# Designing a minibinder for a pyridoxamine 5'-phosphate oxidase domain protein

The target is the pyridoxamine 5'-phosphate oxidase putative domain-containing protein from Actinomycetes.

Target sequence: MADNNVPMNVIPEDSCWGYLASQEVGRLGVVSEDLPEIFPINYYVDGESLIFRSAEGSKMETLATNNNVVFEVDNWTDEGGWSIMIKGTAERITDADELARAKKAPLLPWTPTVKEIFVRILPTTQISGRTFTFGTAQQD

Starting binder: MKEPIVTEEELREIRHKIEKVLYAIYNELVFEGDLSIEEARKLRKEYKEAVEILRIIFNKKENELFQ

In silico complex, binder last:
């Protein structure tokens, strides 16, 4: 981990949501039969949760059997960056009112020939975030 | 050395509070406003641009005050 080699600051938990809201794509980690897989997902922050859209497929089959997930997003410049991680659960949105709400989320345009499945990620532990700065050694 | 008017930590706290308010306003407008999906996407773009500008401004300020 970069903690030992790059100066870092902890992002307060409720500030993490602002960092998450500034991005559009992150990495969803799932576990299928003890094997981790990572998928890029286009997401939207809704309060203290994430909404993403998916098609039927292996990702949704995995979540039906093990909905424990990790989600990560980061952003980098030449001067440093930040990273946010969420450990939580992913649940398909099936309630009609919740689904109508999810469809309002300004996700990136989607391929129209695929039935959309909406999924909500809810944290199960305190979410974590870090910032860091690249540069010369701090002892100079 | 002269003490800074605002500490680096205070600047970071101010930036985070402003971003939190901006996020809350944009999220409320997306879900409770009478926006089409295209209007919501445009608003999201404006939100992202505002946050980017904020972070640039506050990052320059932190460098000036801390060094």
């Amino acid at each position: 981990m970069a903690d030992n080699n790059v100066p870092m600051n902890v992002i307060p938990e409720d500030s993490c949501w602002g960092y998450l809201a500034s991005q559009e794509v992150g990495r969803l980690g799932v576990v299928s039969e003890d094997l981790p897989e990572i998928f890029p997902i286009n997401y939207y922050v809704d309060g203290e949760s994430l909404i993403f859209r998916s098609a039927e497929g292996s990702k949704m089959e995995t979540l039906a059997t093990n909905n424990n997930v990790v989600f990560e997003v980061d952003n980098w410049t030449d001067e440093g960056g930040w990273s946010i991680m969420i450990k939580g659960t992913a649940e398909r949105i099936t309630d009609a009112d919740e689904l109508a709400r999810a469809k309002k989320a300004p996700l990136l345009p989607w391929t129209p020939t695929v039935k959309e499945i909406f999924v909500r990620i809810l944290p199960t532990t305190q979410i974590s975030g870090r910032t860091f700065t690249f540069g010369t050694a701090q002892q100079d | 050395m002269k003490e800074p008017i605002v500490t680096e930590e205070e600047l970071r706290e101010i930036r985070h509070k402003i971003e939190k308010v901006l996020y809350a306003i944009y999220n409320e407008l997306v879900f409770e406003g009478d926006l089409s999906i295209e209007e919501a996407r445009k608003l999201r773009k404006e939100y992202k641009e505002a946050v980017e500008i904020l972070r640039i401004i506050f990052n320059k300020k932190e460098n000036e005050l801390f060094q």

Every structure and binding effect here is computed rather than measured.

## Along the binder's two helices

Problem: Assess whether R15E with R44T damages binding to the target.

Solution: It does; predicted binding suffers. In the starting design, our first baseline, Arg15 on helix 1 hydrogen-bonds to target Tyr19. Arg44 on helix 2 bonds to the backbone of target Ala21 and Gln23 and rests against Pro106. The mutant cannot be placed reliably, but its shorter side chains probably cannot reproduce all these contacts.

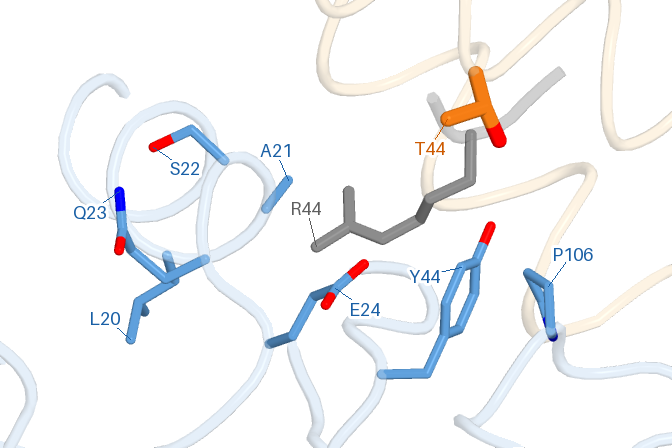
R44T overlaid on the earlier pose near target Ala21, Gln23 and Pro106, with the old side chain gray, the new one orange and target residues blue. In every panel, a dashed line is a polar contact in that particular model; a bond that most other predictions lack is treated as absent in the text.

Problem: Do Y23T and R41W push affinity up or down?

Solution: Down, by prediction. Binder Tyr23 lies against target Ala21 and Val45 and bonds to the Gly47 backbone. Binder Arg41 touches target Pro106 and Pro109 and bonds to the Leu107 backbone. The mutant's position is uncertain, and either substitution could be responsible.

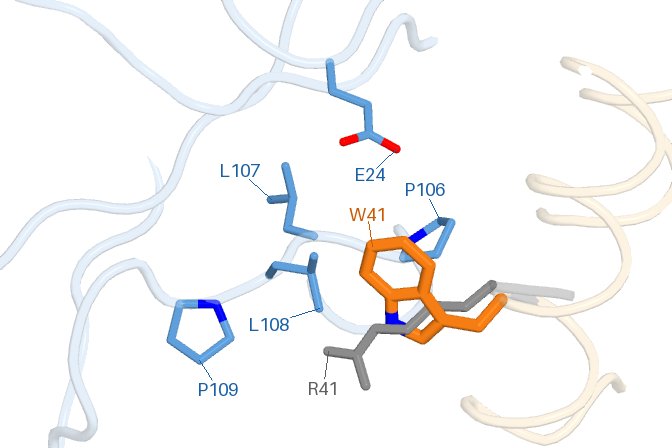
R41W beside target Pro106, Leu107 and Pro109.

Problem: Would you keep the V30W mutant or drop it?

Solution: Drop it; modelled binding weakens. Val30 on helix 1 sits against target Tyr44 and Pro106. Tryptophan may be too bulky here, though no dependable pose confirms this.

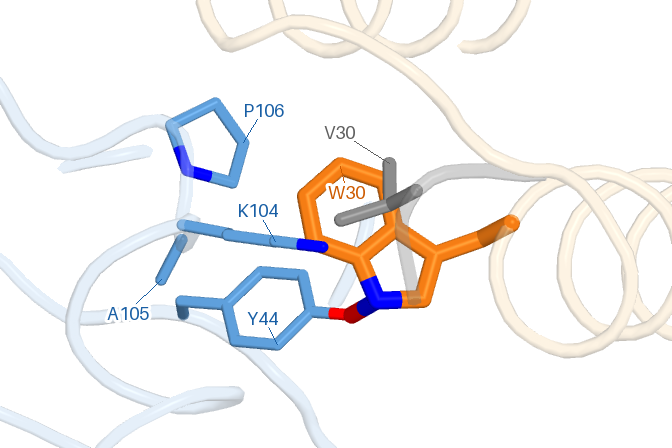
V30W beside target Tyr44 and Pro106.

Problem: Will I56T let the binder engage the target more strongly?

Solution: Yes, more strongly in the prediction, so I56T enters the baseline. Neither side chain at this helix 2 position touches the target consistently, and binder Arg44 loses its bond to target Ala21. The contacts do not explain the gain.

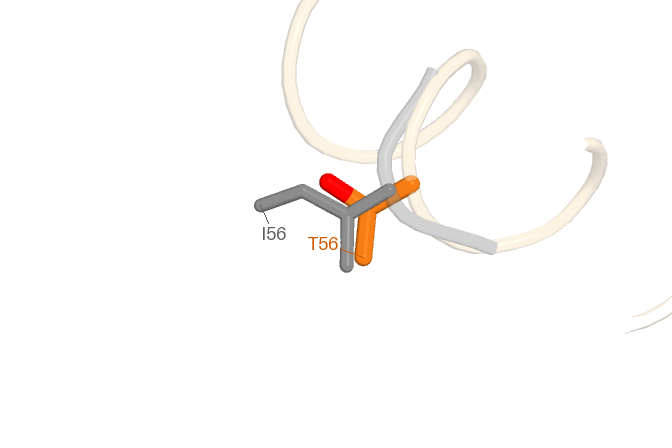
I56T, with no target residue near enough to draw.

## Helix 2 and its neighbours

Problem: Assess whether V51Q with R55W harms binding.

Solution: It does; computed binding declines. Binder Val51 only grazes target Ser22, while binder Arg55 hydrogen-bonds to that serine and leans on target Tyr19. Losing arginine's flexible polar reach may matter, but the mutant has no trustworthy placement.

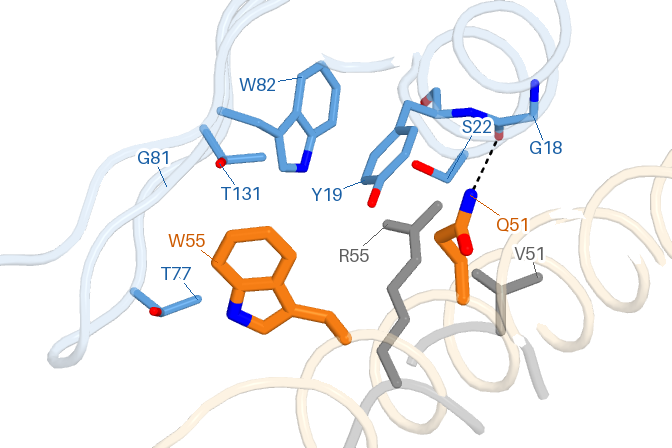
V51Q and R55W near target Tyr19, Ser22 and Trp82.

Problem: In your opinion, which way do R44L and R55D move affinity?

Solution: Far down, the prediction says. Binder Arg44 bonds to the target's Gln23 backbone and contacts its Tyr44 and Pro106, while binder Arg55 bonds to target Ser22. Neither new side chain can donate a hydrogen bond, a plausible cause, although the mutant's arrangement is unresolved.

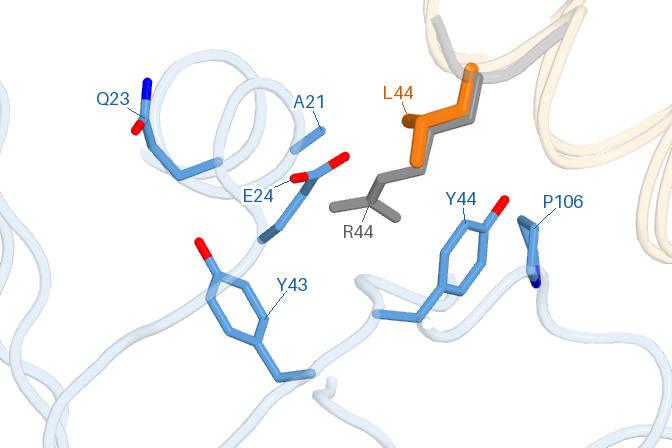
R44L overlaid on the earlier pose near target Gln23, Tyr44 and Pro106.

Problem: Would you keep or drop a mutant carrying Y26I and R55S?

Solution: Drop it; predicted binding suffers badly. The binder gives up the Tyr26 ring that meets target Tyr44 and the arginine that reaches target Tyr19 and Ser22. Smaller replacements may leave both patches uncovered, but their contacts cannot be assigned.

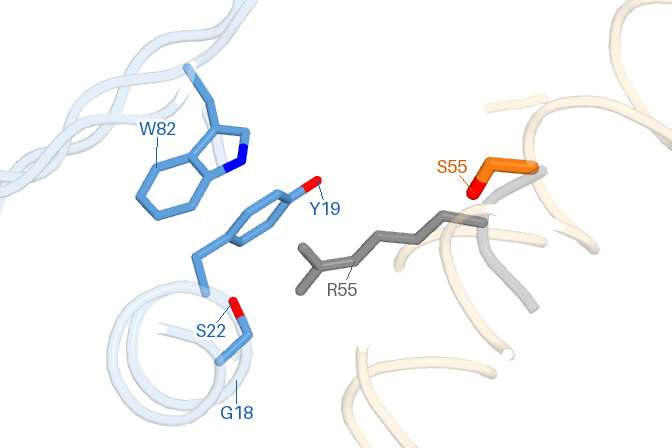
R55S overlaid on the earlier pose near target Tyr19 and Ser22.

Problem: Will E8R and N63R give the binder a stronger hold?

Solution: Yes, a stronger hold is expected, and both join the baseline. Binder position 8 makes no lasting contact before or after. Asn63 on helix 2 had none either, but Arg63 forms a salt bridge with target Glu79. Added positive charge may suit this acidic target, though neither substitution is tested alone.

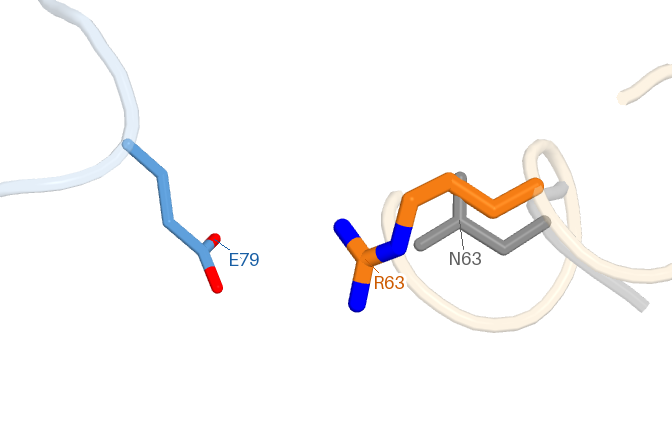
N63R beside target Glu79.

## The face against the target's first helix

Problem: Assess whether E19I with Y23F damages binding.

Solution: It doesn't; predicted binding improves greatly, and both are carried forward. Binder Glu19 had no stable partner, whereas Ile19 covers target Gly18 and Tyr19. Binder Phe23 gives up tyrosine's bonds to the target's Val45 and Gly47 backbone but nestles among Trp17, Gly18, Ala21, Val45 and Gly47. Together they probably bury a broader nonpolar patch.

The binder also shifts. Its Glu9 reaches target Met8, its Arg15 bonds to target Thr131, its His16 trades target Ser15 for Ile11, and its Asn27 releases target Tyr44.

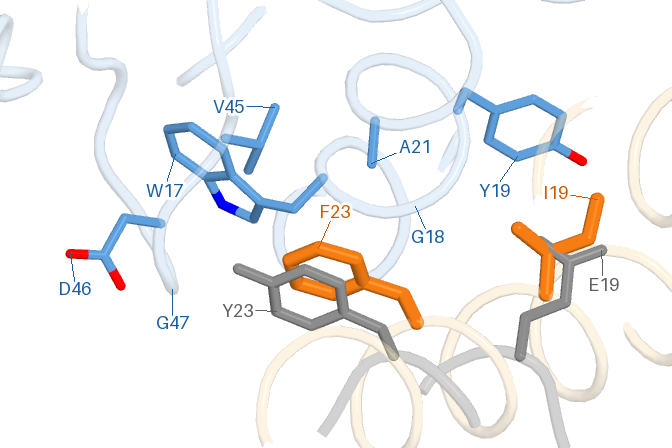
E19I and Y23F near target Trp17, Gly18, Tyr19, Ala21 and Val45.

Problem: Does R15W raise or lower affinity?

Solution: It lowers computed affinity sharply. Binder Arg15 bonds to target Tyr19 and Thr131; tryptophan bonds to and lies against Tyr19 but misses Thr131. Binder Arg55 also loses its hold on target Tyr19 and Asn75, suggesting that the bulky ring disturbs a shared polar network.

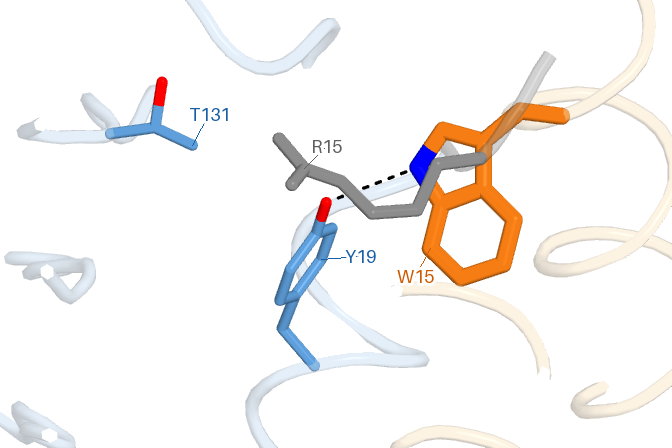
R15W beside target Tyr19 and Thr131.

Problem: Is the mutant with R15E and K20I one to keep or drop?

Solution: Drop it; modelled binding suffers. Binder Glu15 retains the bond to target Tyr19 but not Thr131. Binder Ile20 touches target Asp14 and Ser15 but cannot replace lysine's salt bridge to Asp14. Bonds from binder Arg12 to target Met8 and from binder Arg55 to target Asn75 also vanish. The added packing apparently cannot repay these polar losses.

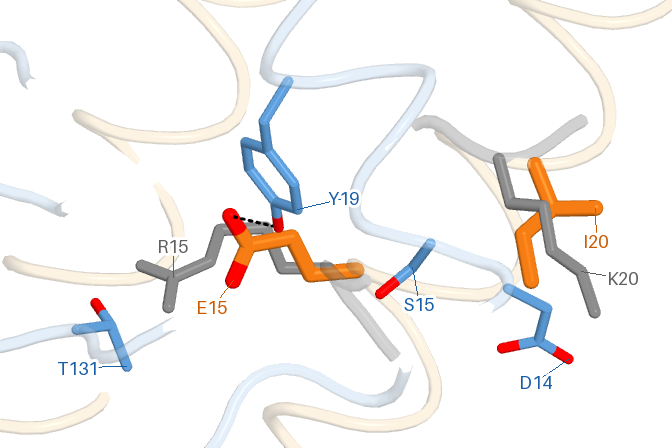
R15E and K20I near target Asp14, Ser15, Tyr19 and Thr131.

## The target's loops and the surface between them

Problem: Will R41M let the binder engage more strongly?

Solution: No, much less strongly, as modelled. Arg41 on helix 2 spans target Pro106 and Pro109, while methionine meets only Pro106. Binder Phe31 and Ile37 lose packing against target Lys104 and Pro106 respectively, and binder Glu9 leaves target Met8. Arginine's length may help seat the binder along this proline-rich loop.

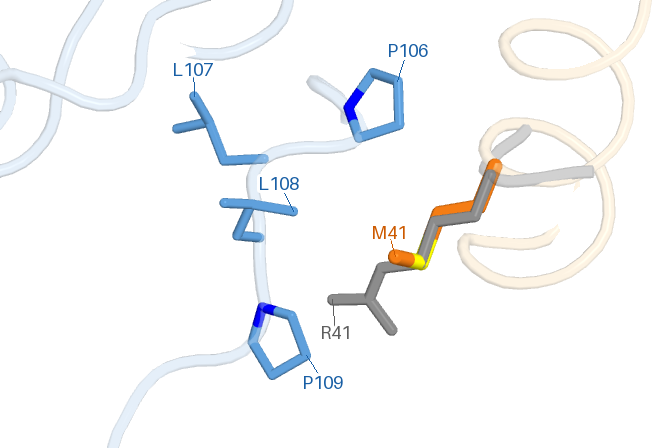
R41M beside target Pro106, Leu107, Leu108 and Pro109.

Problem: Assess whether E9K with F23Y impairs binding.

Solution: It doesn't; predicted binding is about the same, and the baseline stays. Binder Lys9 still touches target Met8 and adds bonds to the Asp3 and Val6 backbone. Binder Tyr23 keeps phenylalanine's contacts and bonds to the target's Gly47 backbone. Either ring seems acceptable, unless the substitutions offset each other.

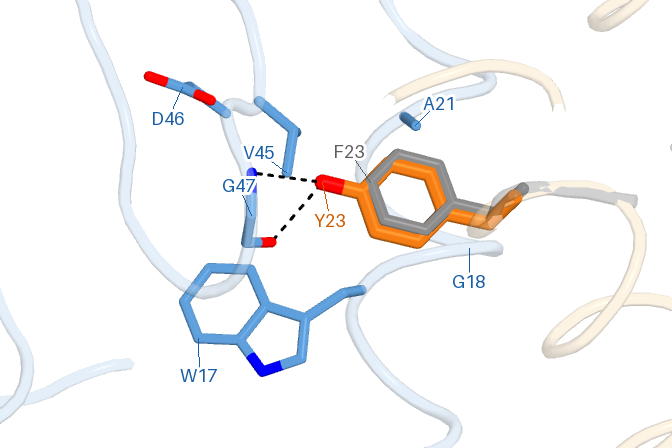
F23Y near target Trp17, Ala21, Val45 and Gly47.

Problem: What is your view on K20R with K48L: affinity up or down?

Solution: Down by a wide margin in the prediction. Binder Arg20 touches target Asp14 and Ser15 but lacks the salt bridge, despite keeping its charge. Binder Lys48 only brushed target Ser22, whereas Leu48 rests on Ser22 and Glu24. Binder Glu9 also leaves target Met8. Poorer charge pairing or a nonpolar group beside a carboxylate could each contribute.

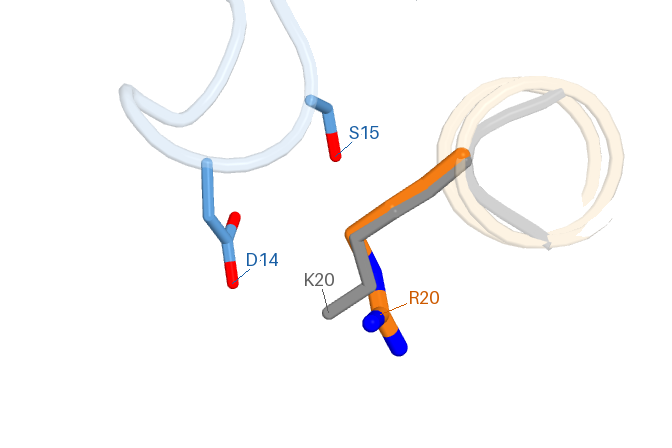
K20R beside target Asp14 and Ser15.

Problem: Would you keep V30Y with F31W, or drop the pair?

Solution: Drop it; computed binding falls steeply. Binder Tyr30 keeps valine's contact with target Tyr44 and adds Pro106 and a bond to the Lys104 backbone. Binder Trp31, however, loses phenylalanine's packing and backbone bond with target Lys104. The salt bridge from binder Glu32 to target Arg101 breaks, as do distant contacts with target Met8 and Thr131. Two larger side chains may crowd this end of helix 1.

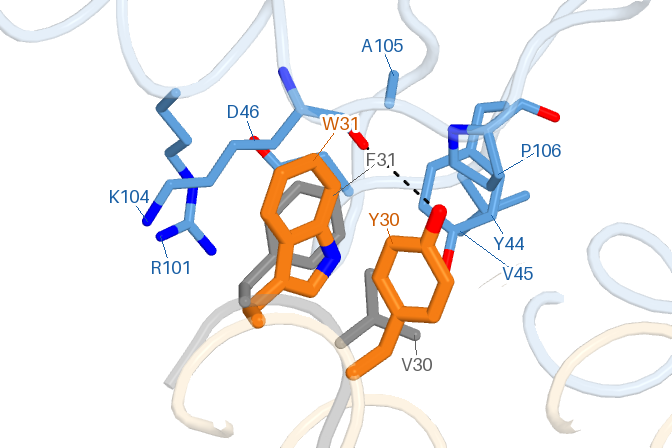
V30Y and F31W near target Tyr44, Arg101, Lys104 and Pro106.

Problem: Will H16R and R55G make the binder grip more strongly?

Solution: No, the predicted grip is far weaker. Binder His16 contacts target Ile11, Pro12 and Tyr19, hydrogen-bonding to the last; arginine touches only Pro12 and Ser15. Binder Gly55 has no side chain to replace arginine's contacts with target Tyr19, Asn75 and Trp82. Binder Arg15 and Glu62 also release target Thr131 and Thr133. Stripping partners from around target Tyr19 probably contributes.

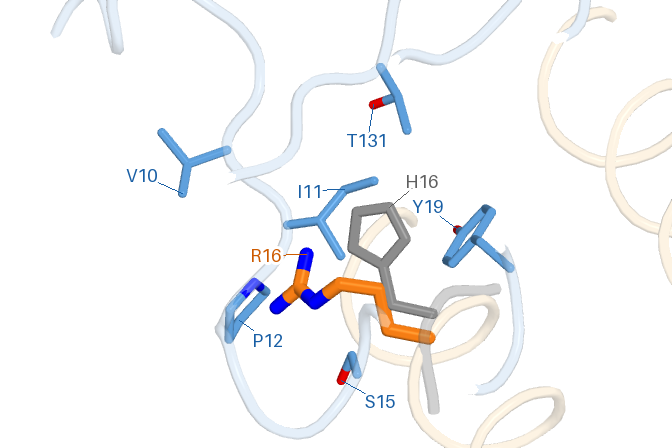
H16R near target Ile11, Pro12, Ser15 and Tyr19.

## The whole interface

The best design carries E8R, E19I, Y23F, I56T and N63R. It is predicted to bind far better than the start, with a confidently modelled interface.

Final binder: MKEPIVTREELREIRHKIIKVLFAIYNELVFEGDLSIEEARKLRKEYKEAVEILRTIFNKKERELFQ

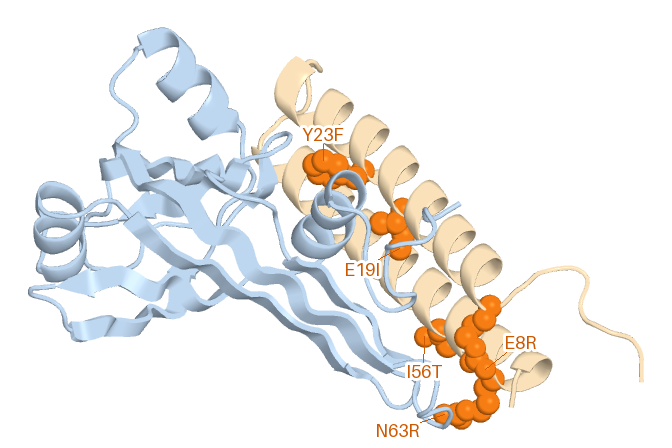
The final complex, with the target pale blue, the binder pale orange and side chains that differ from the start as orange spheres.

The predictions favor a nonpolar centre on helix 1: isoleucine at binder position 19 over target Gly18 and Tyr19, and phenylalanine or perhaps tyrosine at 23 against target Trp17, Ala21 and Val45. Farther along, they favor compact Val30 and aromatic Phe31 against target Tyr44.

Around this centre they favor polar side chains of suitable reach. Binder Arg15, at target Tyr19 and Thr131, and binder Arg41, across target Pro106 and Pro109, have the clearest support, from single substitutions. Paired substitutions suggest retaining binder His16 and Arg55 around target Tyr19, Lys20 opposite target Asp14, and Arg44 against the target backbone. Binder Thr56 and the Arg8 and Arg63 pair are favored for less clear reasons, as the Arg63 salt bridge does not persist in the final model.

The predictions argue against tryptophan at binder positions 15 and 30, against shortening the interface arginines, and against trading salt bridges for extra packing.